The target is a bacterial GIY-YIG catalytic domain protein, from a family best known for cutting DNA. The site is a surface of helices and neighbouring strands, with aromatic, aliphatic and charged side chains, and the binder is a nanobody.

Target sequence: MKYVYLLQRIRFTRQHYIGITRNLRDRLKQHNAGKSPHTAKYRPWKLIVALYFDDDEQAMTFKRYLQNRLWFRVSQTSLLVRA

Starting nanobody: QVQLVESGGGLVQAGGSLRLSCAASRSTARILLAGWYRQAPGKQRELVADIIGKSYINYADSVKGRFTIARDNAKNTAYLQMNSLKPEDTAVYYCNAAVLSGGLSELWGQGTQVTVSS

Predicted complex (target, then binder):
Amino acid sequence: MKYVYLLQRIRFTRQHYIGITRNLRDRLKQHNAGKSPHTAKYRPWKLIVALYFDDDEQAMTFKRYLQNRLWFRVSQTSLLVRA
Amino acid sequence: QVQLVESGGGLVQAGGSLRLSCAASRSTARILLAGWYRQAPGKQRELVADIIGKSYINYADSVKGRFTIARDNAKNTAYLQMNSLKPEDTAVYYCNAAVLSGGLSELWGQGTQVTVSS
């Protein structure tokens, strides 16, 4: 049982991060507190989308679909970090 | 089996409007991502608009202000409203969606022709 979530960097809105977590609020706090190495340098972040999945395989599959969709949004630079 | 069913294409004069629909074939299906792509003769397929989740929307620069993407959650349908159509909008339009219906799948519609006469 997991959330797939999409963060947008506040100071550069074309930069995104996609993660998976069982505890969305704690994980968002960790990102903005600088406790996540791949996102600490680019703080602060805001949550744009979160979707809940009962099945871990569906969560991972959806993360892949979301990554591909952001890639197709032409010319955007994204920070994509694995959970 | 879940399928995406596209409708709403056709022939229209420049300045006119069309509304494309992309509906999941099962009433229990949920669309989680939706997008519209188009391909004109001799060109590569390009993203026109997409919507992630409920409201995270992107448009190609060439259609901003003229096209609107929306979802109708009650009907499991995505729409592309196309206003102020131009001859360069002539293309086959394809919907693509991530659909949850038991399992999670990414699906393409069959394509629908939009032709804008000058």
């Amino acid at each position: 049982m997991k959330y797939v979530y999409l963060l947008q960097r506040i100071r550069f809105t074309r930069q995104h991060y996609i993660g998976i977590t069982r505890n969305l609020r704690d994980r968002l706090k960790q990102h903005n507190a600088g406790k996540s190495p791949h996102t600490a340098k680019y703080r602060p972040w805001k949550l744009i989308v979160a979707l809940y999945f009962d099945d871990d395989e569906q969560a991972m599959t959806f993360k892949r679909y979301l990554q591909n969709r952001l890639w197709f949004r032409v010319s955007q630079t994204s920070l994509l970090v694995r959970a | 089996q879940v399928q995406l069913v596209e409708s709403g294409g056709g022939l229209v004069q420049a300045g006119g409007s069309l509304r494309l629909s992309c509906a999941a074939s099962r009433s229990t299906a949920r669309i989680l991502l939706a997008g519209w792509y188009r391909q004109a003769p001799g060109k590569q397929r390009e993203l026109v608009a997409d919507i992630i989740g409920k409201s995270y929307i992107n448009y190609a620069d060439s259609v901003k202000g003229r096209f609107t993407i929306a979802r109708d959650n009650a009907k499991n349908t995505a729409y592309l409203q196309m206003n102020s159509l131009k001859p360069e909008d002539t293309a086959v339009y394809y919907c693509n969606a991530a659909v949850l219906s038991g399992g999670l799948s990414e699906l393409w519609g069959q394509g629908t022709q939009v032709t804008v006469s000058s």

All structures and binding effects here come from computation, not experiment. Numbering runs sequentially along each chain, without an antibody scheme, and mutations are always in the binder. Each design is made from the parent sequence, the best so far, and compared with it.

## Design 1: L32R and E106S

L32 in CDR1 rests against target F53 and F62, while E106 in CDR3 lies on target Y65 and forms a salt bridge with R69. For predicted binding, L32R with E106S is detrimental. The arginine only grazes target L51 and F62, and the serine keeps Y65 but loses the bridge. A charge in a greasy patch and a missing ion pair could both contribute.

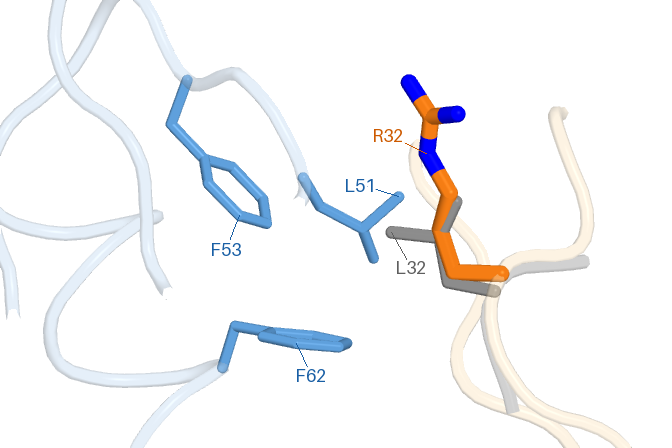
L32R beside target L51, F53 and F62, with the old side chain gray, the new one orange and target residues blue. Dashes in these pictures mark polar contacts in a single prediction; the text goes by what most predictions agree on, which may be fewer bonds.

## Design 2: L32V and I52E

L32V shortens the leucine on target F53 and F62, and I52E replaces a CDR2 residue lying against target L66, R69 and R73. With both introduced, the predicted verdict is severe impairment. No reliable pose emerges. Despite the nearby arginines, position 52 may be too enclosed for a carboxylate, and valine may fall short of the aromatic rings.

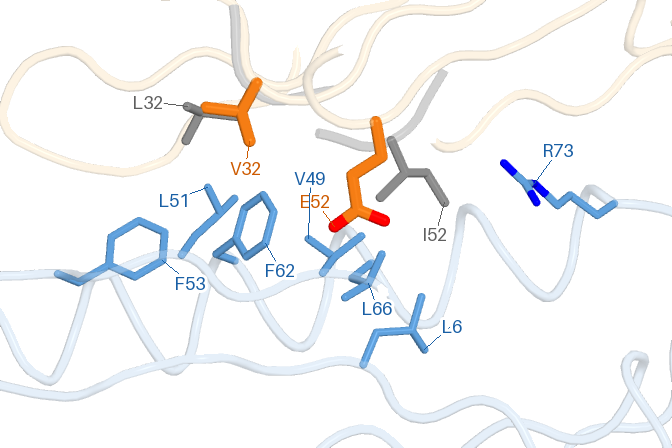
I52E and L32V overlaid on the parent pose, near target F53, F62, L66 and R73.

## Design 3: D50T and G103P

D50 in CDR2 touches target R69 and pairs with R73; G103 in CDR3 just brushes target Q58. Set D50T with G103P against the parent sequence, and the predicted advantage goes heavily to the parent. The pose shifts, the threonine meets target W71 instead, and binder Y56 loses its hydrogen bond to target Q8. The acid probably helps position the nanobody, though proline could also distort CDR3.

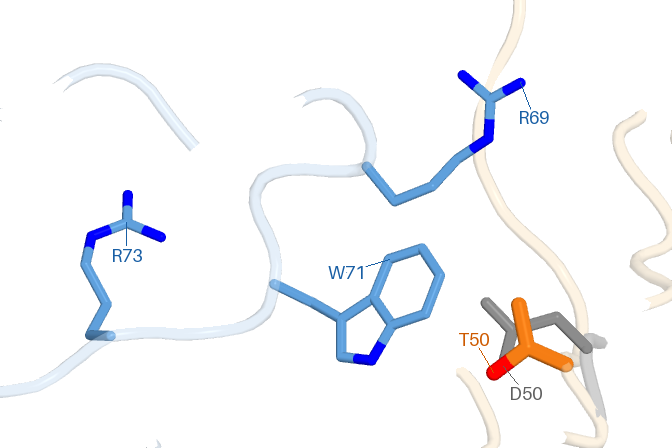
D50T with target R69, W71 and R73.

## Design 4: L33P and L100D

L33 in CDR1 sits among target F62, Y65 and L66, and L100 in CDR3 skims target Q58. Per the model, L33P with L100D probably impairs recognition badly. The proline retains F62 and Y65, but binder L32 comes off target F53 and F62, and the aspartate finds no lasting partner. I suspect proline reshapes CDR1.

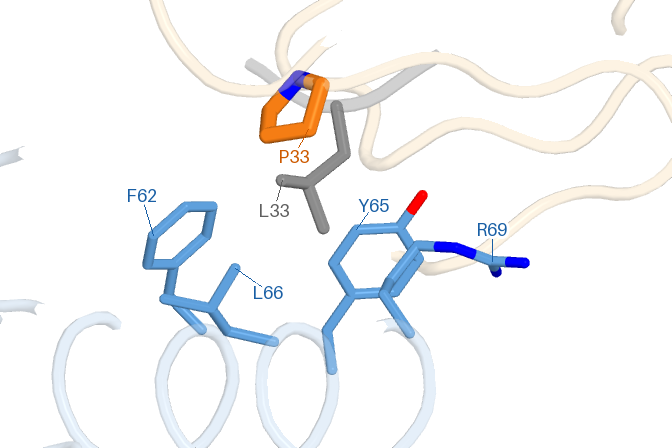
L33P with target F62, Y65, L66 and R69.

## Design 5: Y56D and A98V

Y56 in CDR2 contacts target L6, I48 and R73 and hydrogen-bonds to Q8 and H16; A98 in CDR3 touches target Y65. The prediction is that Y56D with A98V strengthens binding. The aspartate preserves those hydrogen bonds and adds a salt bridge to R73, while the valine stays on Y65. Binder S55 also gains a hydrogen bond to target K46. An acid seems well suited to this polar, basic corner, although valine may share the credit. Both mutations join the parent sequence.

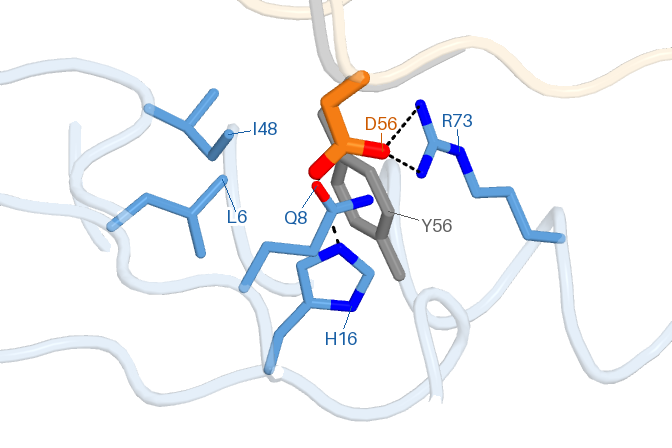
Y56D with target L6, Q8, H16, I48 and R73, the old binder overlaid on the new pose.

## Design 6: A34R and G53R

A34 in CDR1 now lies at the fringe of target R69, and G53 in CDR2 lightly touches target I48 and V49. A34R with G53R sharply weakens predicted affinity. The complex has no dependable pose. Neither spot may have room for arginine, and position 34 would also bring like charges together.

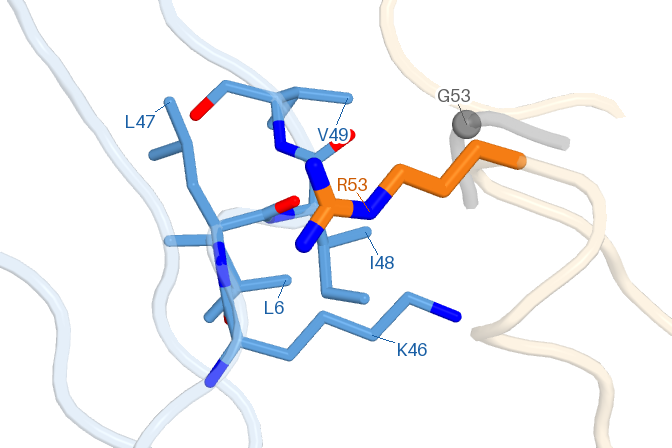
G53R overlaid on the parent pose, near target K46, I48 and V49.

## Design 7: A34D and G53D

The same small residues, beside target R69 and I48/V49 respectively, become acids. As far as modelled binding goes, A34D with G53D is highly detrimental. Again no convincing pose appears. Since both charges fare badly, crowding or charge burial at one or both positions is likelier than simple repulsion.

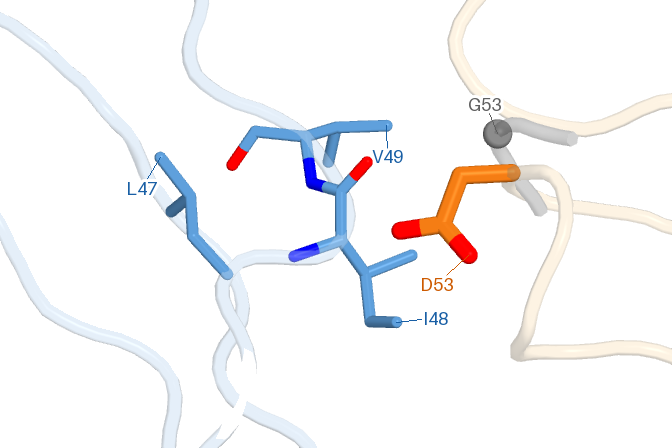
G53D overlaid on the parent pose, near target L47, I48 and V49.

## Design 8: G35L and L104M

G35 in CDR1 hardly reaches target R69, whereas L104 in CDR3 nestles among target F53, Q58, T61 and F62. If G35L and L104M are introduced, binding is expected to suffer. The new leucine reaches R69, but binder N96 loses its hydrogen bond to that arginine, and the methionine holds only F62. Branched leucine may fill the hollow around 104 better.

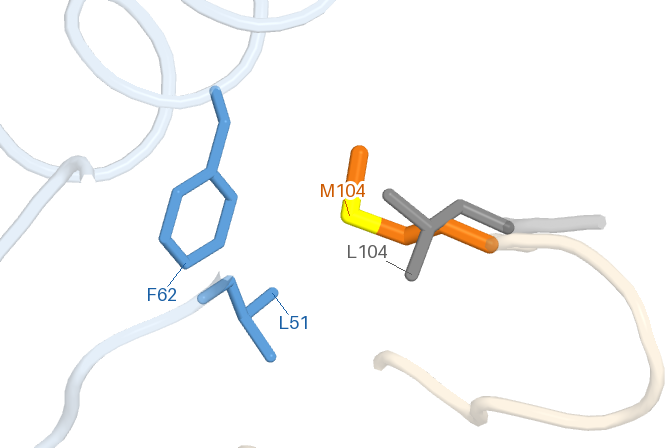
L104M with target L51 and F62, the old binder overlaid on the new pose.

## Design 9: L33V and L104P

L33 spans target F62, Y65, L66 and R69, and L104 occupies its hollow beside target F62. Between the parent sequence and L33V with L104P, the computed advantage lies with the parent. The valine merely brushes R69, the proline keeps only F62, and the backbone hydrogen bond from binder G102 to target Q58 disappears. Both replacements look too short to cover the helix.

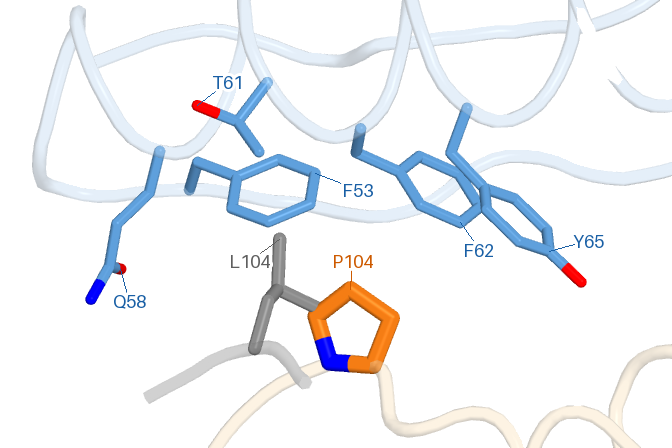
L104P with target F53, Q58, T61, F62 and Y65.

## Design 10: L33Y and N58L

L33Y puts a ring in place of the leucine along target F62 to R69, and N58L changes a CDR2 residue touching target R73. According to the model, the pair probably impairs recognition. The tyrosine contacts only R69, while the new leucine stays on R73. The ring may be too bulky to settle against the helix.

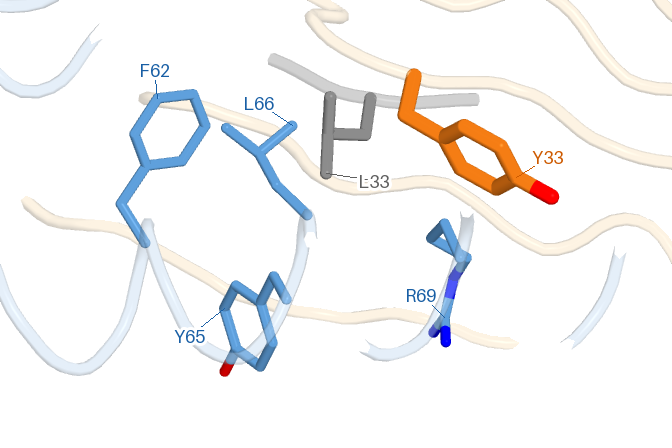
L33Y with target F62, Y65, L66 and R69.

## Design 11: I52D and E106Y

I52 is now surrounded by target L6, I48, V49, L66 and R73, and E106 lies on target Y65. The computed result is that I52D with E106Y greatly weakens binding. No trustworthy pose is found. As with glutamate earlier, an acid at 52 probably sheds water at great cost in this largely hydrophobic pocket, though the change at 106 may matter too.

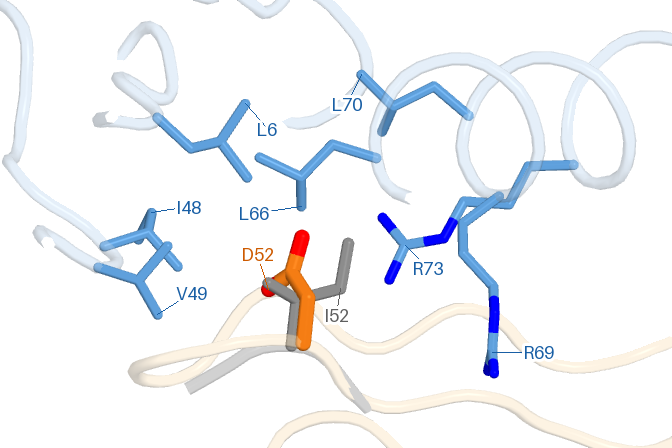
I52D overlaid on the parent pose, among target L6, I48, V49, L66 and R73.

## Design 12: L32M and S55N

L32 touches target L51 and F62, and S55 in CDR2 hydrogen-bonds to target K46. L32M with S55N leaves predicted affinity about where it was. The methionine keeps L51, and the asparagine gives up the hydrogen bond. That bond appears dispensable, and a flexible hydrophobe seems acceptable at 32. The parent sequence stays unchanged.

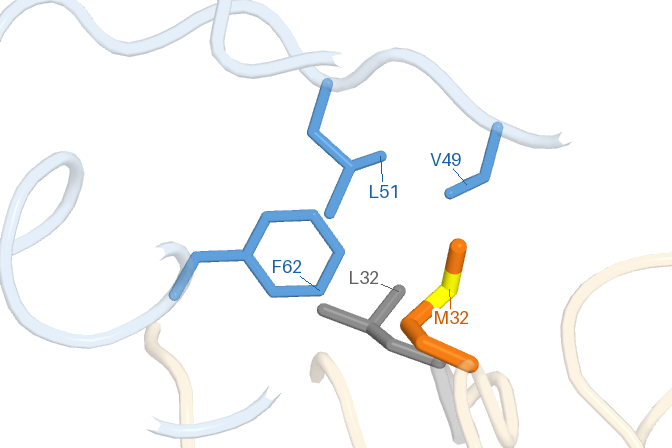
L32M with target V49, L51 and F62.

## Design 13: L33V and G35N

L33V again trims the leucine on the target's Y65 helix, this time with G35N at the edge of target R69. For modelled binding, the combination is detrimental. The valine retains only Y65. The asparagine hydrogen-bonds to R69, but binder N96 stops doing so, as happened with G35L. A side chain at 35 may simply displace an existing partner.

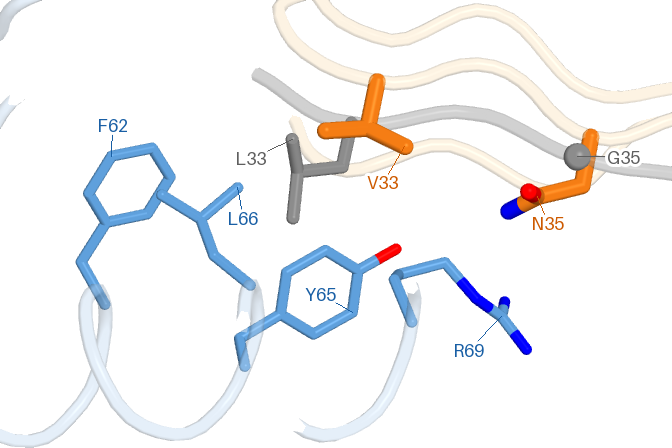
L33V and G35N with target F62, Y65, L66 and R69.

## Design 14: L33S and N58Y

L33S makes the contact with target F62, Y65, L66 and R69 small and polar, while N58Y enlarges the residue on target R73. With these in place, the forecast for binding is impairment. The serine hydrogen-bonds to target Y65 and the tyrosine to target Q76, but binder L32 leaves target F62. The new bonds apparently cannot repay the lost hydrophobic packing.

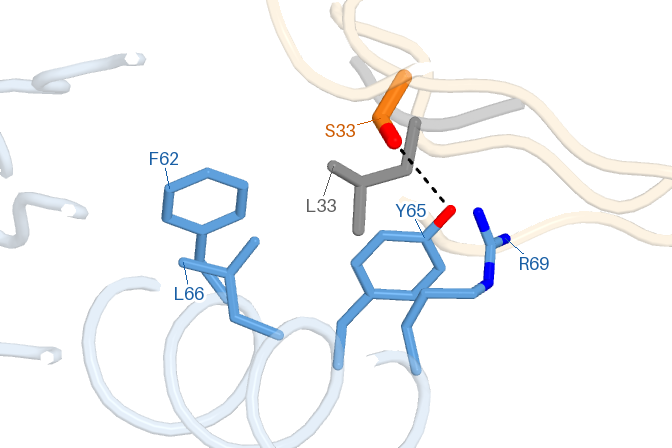
L33S with target F62, Y65, L66 and R69.

## Design 15: L33I and G103R

L33I swaps the leucine on the target helix for its isomer, and G103R adds a long side chain where glycine grazes target Q58. Against the parent sequence, the predicted advantage goes to the variant. The isoleucine keeps target Y65 and R69, while the arginine lies along Q58 and forms a salt bridge with target D55. Binder L104 takes over the backbone hydrogen bond to Q58. Since isoleucine covers less than leucine did, the new ion pair is the likelier cause, though neither mutation is tested alone. Both enter the parent sequence.

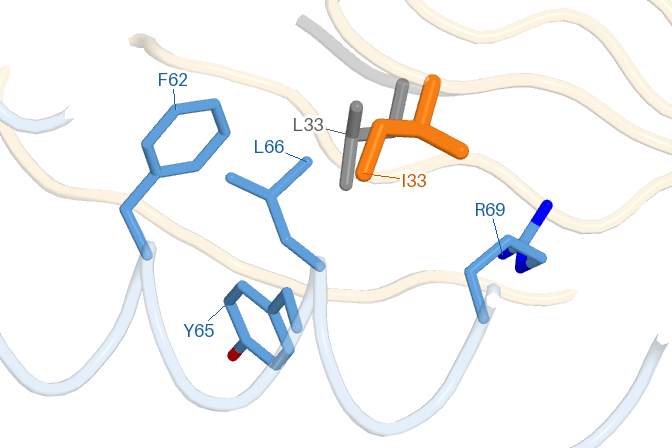
L33I with target F62, Y65, L66 and R69.

## Design 16: L32W and E106K

L32 sits against target L51 and F62, and E106 touches target Y65 and pairs with R69. Per the model, L32W with E106K probably disrupts recognition severely. No credible pose remains. Tryptophan may overfill the patch, and lysine would face a like charge in R69.

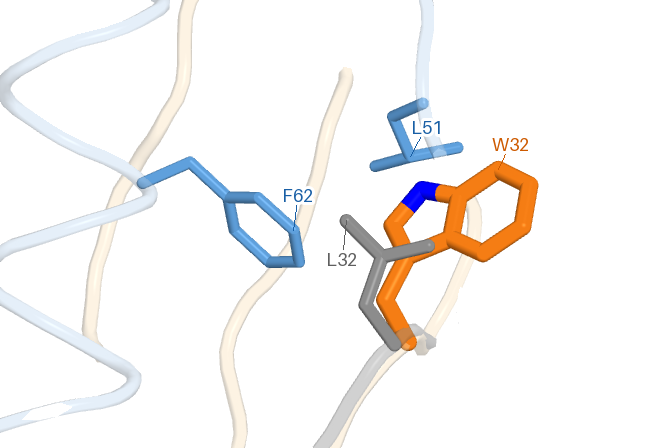
L32W overlaid on the parent pose, near target L51 and F62.

## What the target wants

The best design is design 15, carrying L33I, Y56D, A98V and G103R. It is predicted to bind far better than the starting nanobody, with a confidently modelled interface.

Final sequence: QVQLVESGGGLVQAGGSLRLSCAASRSTARILIAGWYRQAPGKQRELVADIIGKSDINYADSVKGRFTIARDNAKNTAYLQMNSLKPEDTAVYYCNAVVLSGRLSELWGQGTQVTVSS

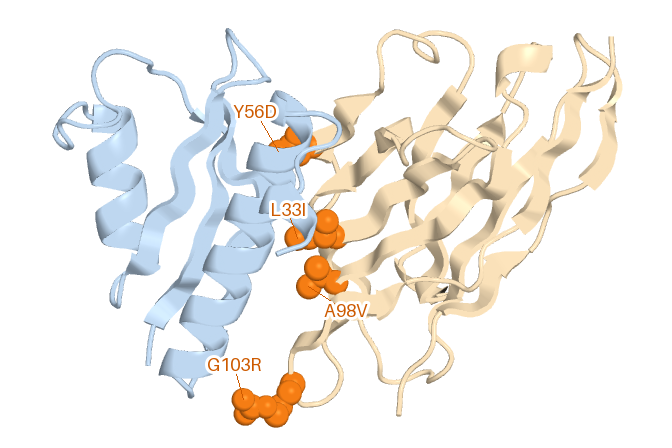
The whole final complex, target pale blue and binder pale orange, with side chains that differ from the start as orange spheres.

The predictions favor acids facing the target's arginines: binder D50 and D56 at R73, and E106 at R69, which binder N96 also hydrogen-bonds. D56 additionally engages target Q8 and H16. At the other end of the site, they favor a basic residue at binder 103, opposite target D55.

Between these charges, they favor medium-sized aliphatic side chains: leucine or methionine at binder 32 by target L51, isoleucine or leucine at 33 and valine at 98 on target Y65, isoleucine at 52 by target L6 and I48, and leucine at 104 against target F53 and F62.

Because mutations come in pairs, single-position lessons remain inferences. Still, the predictions argue for keeping binder 34, 35 and 53 small, and against acids at 52, large rings or shorter side chains at 32 and 33, proline at 33, 103 or 104, and removing the acids at 50 and 106.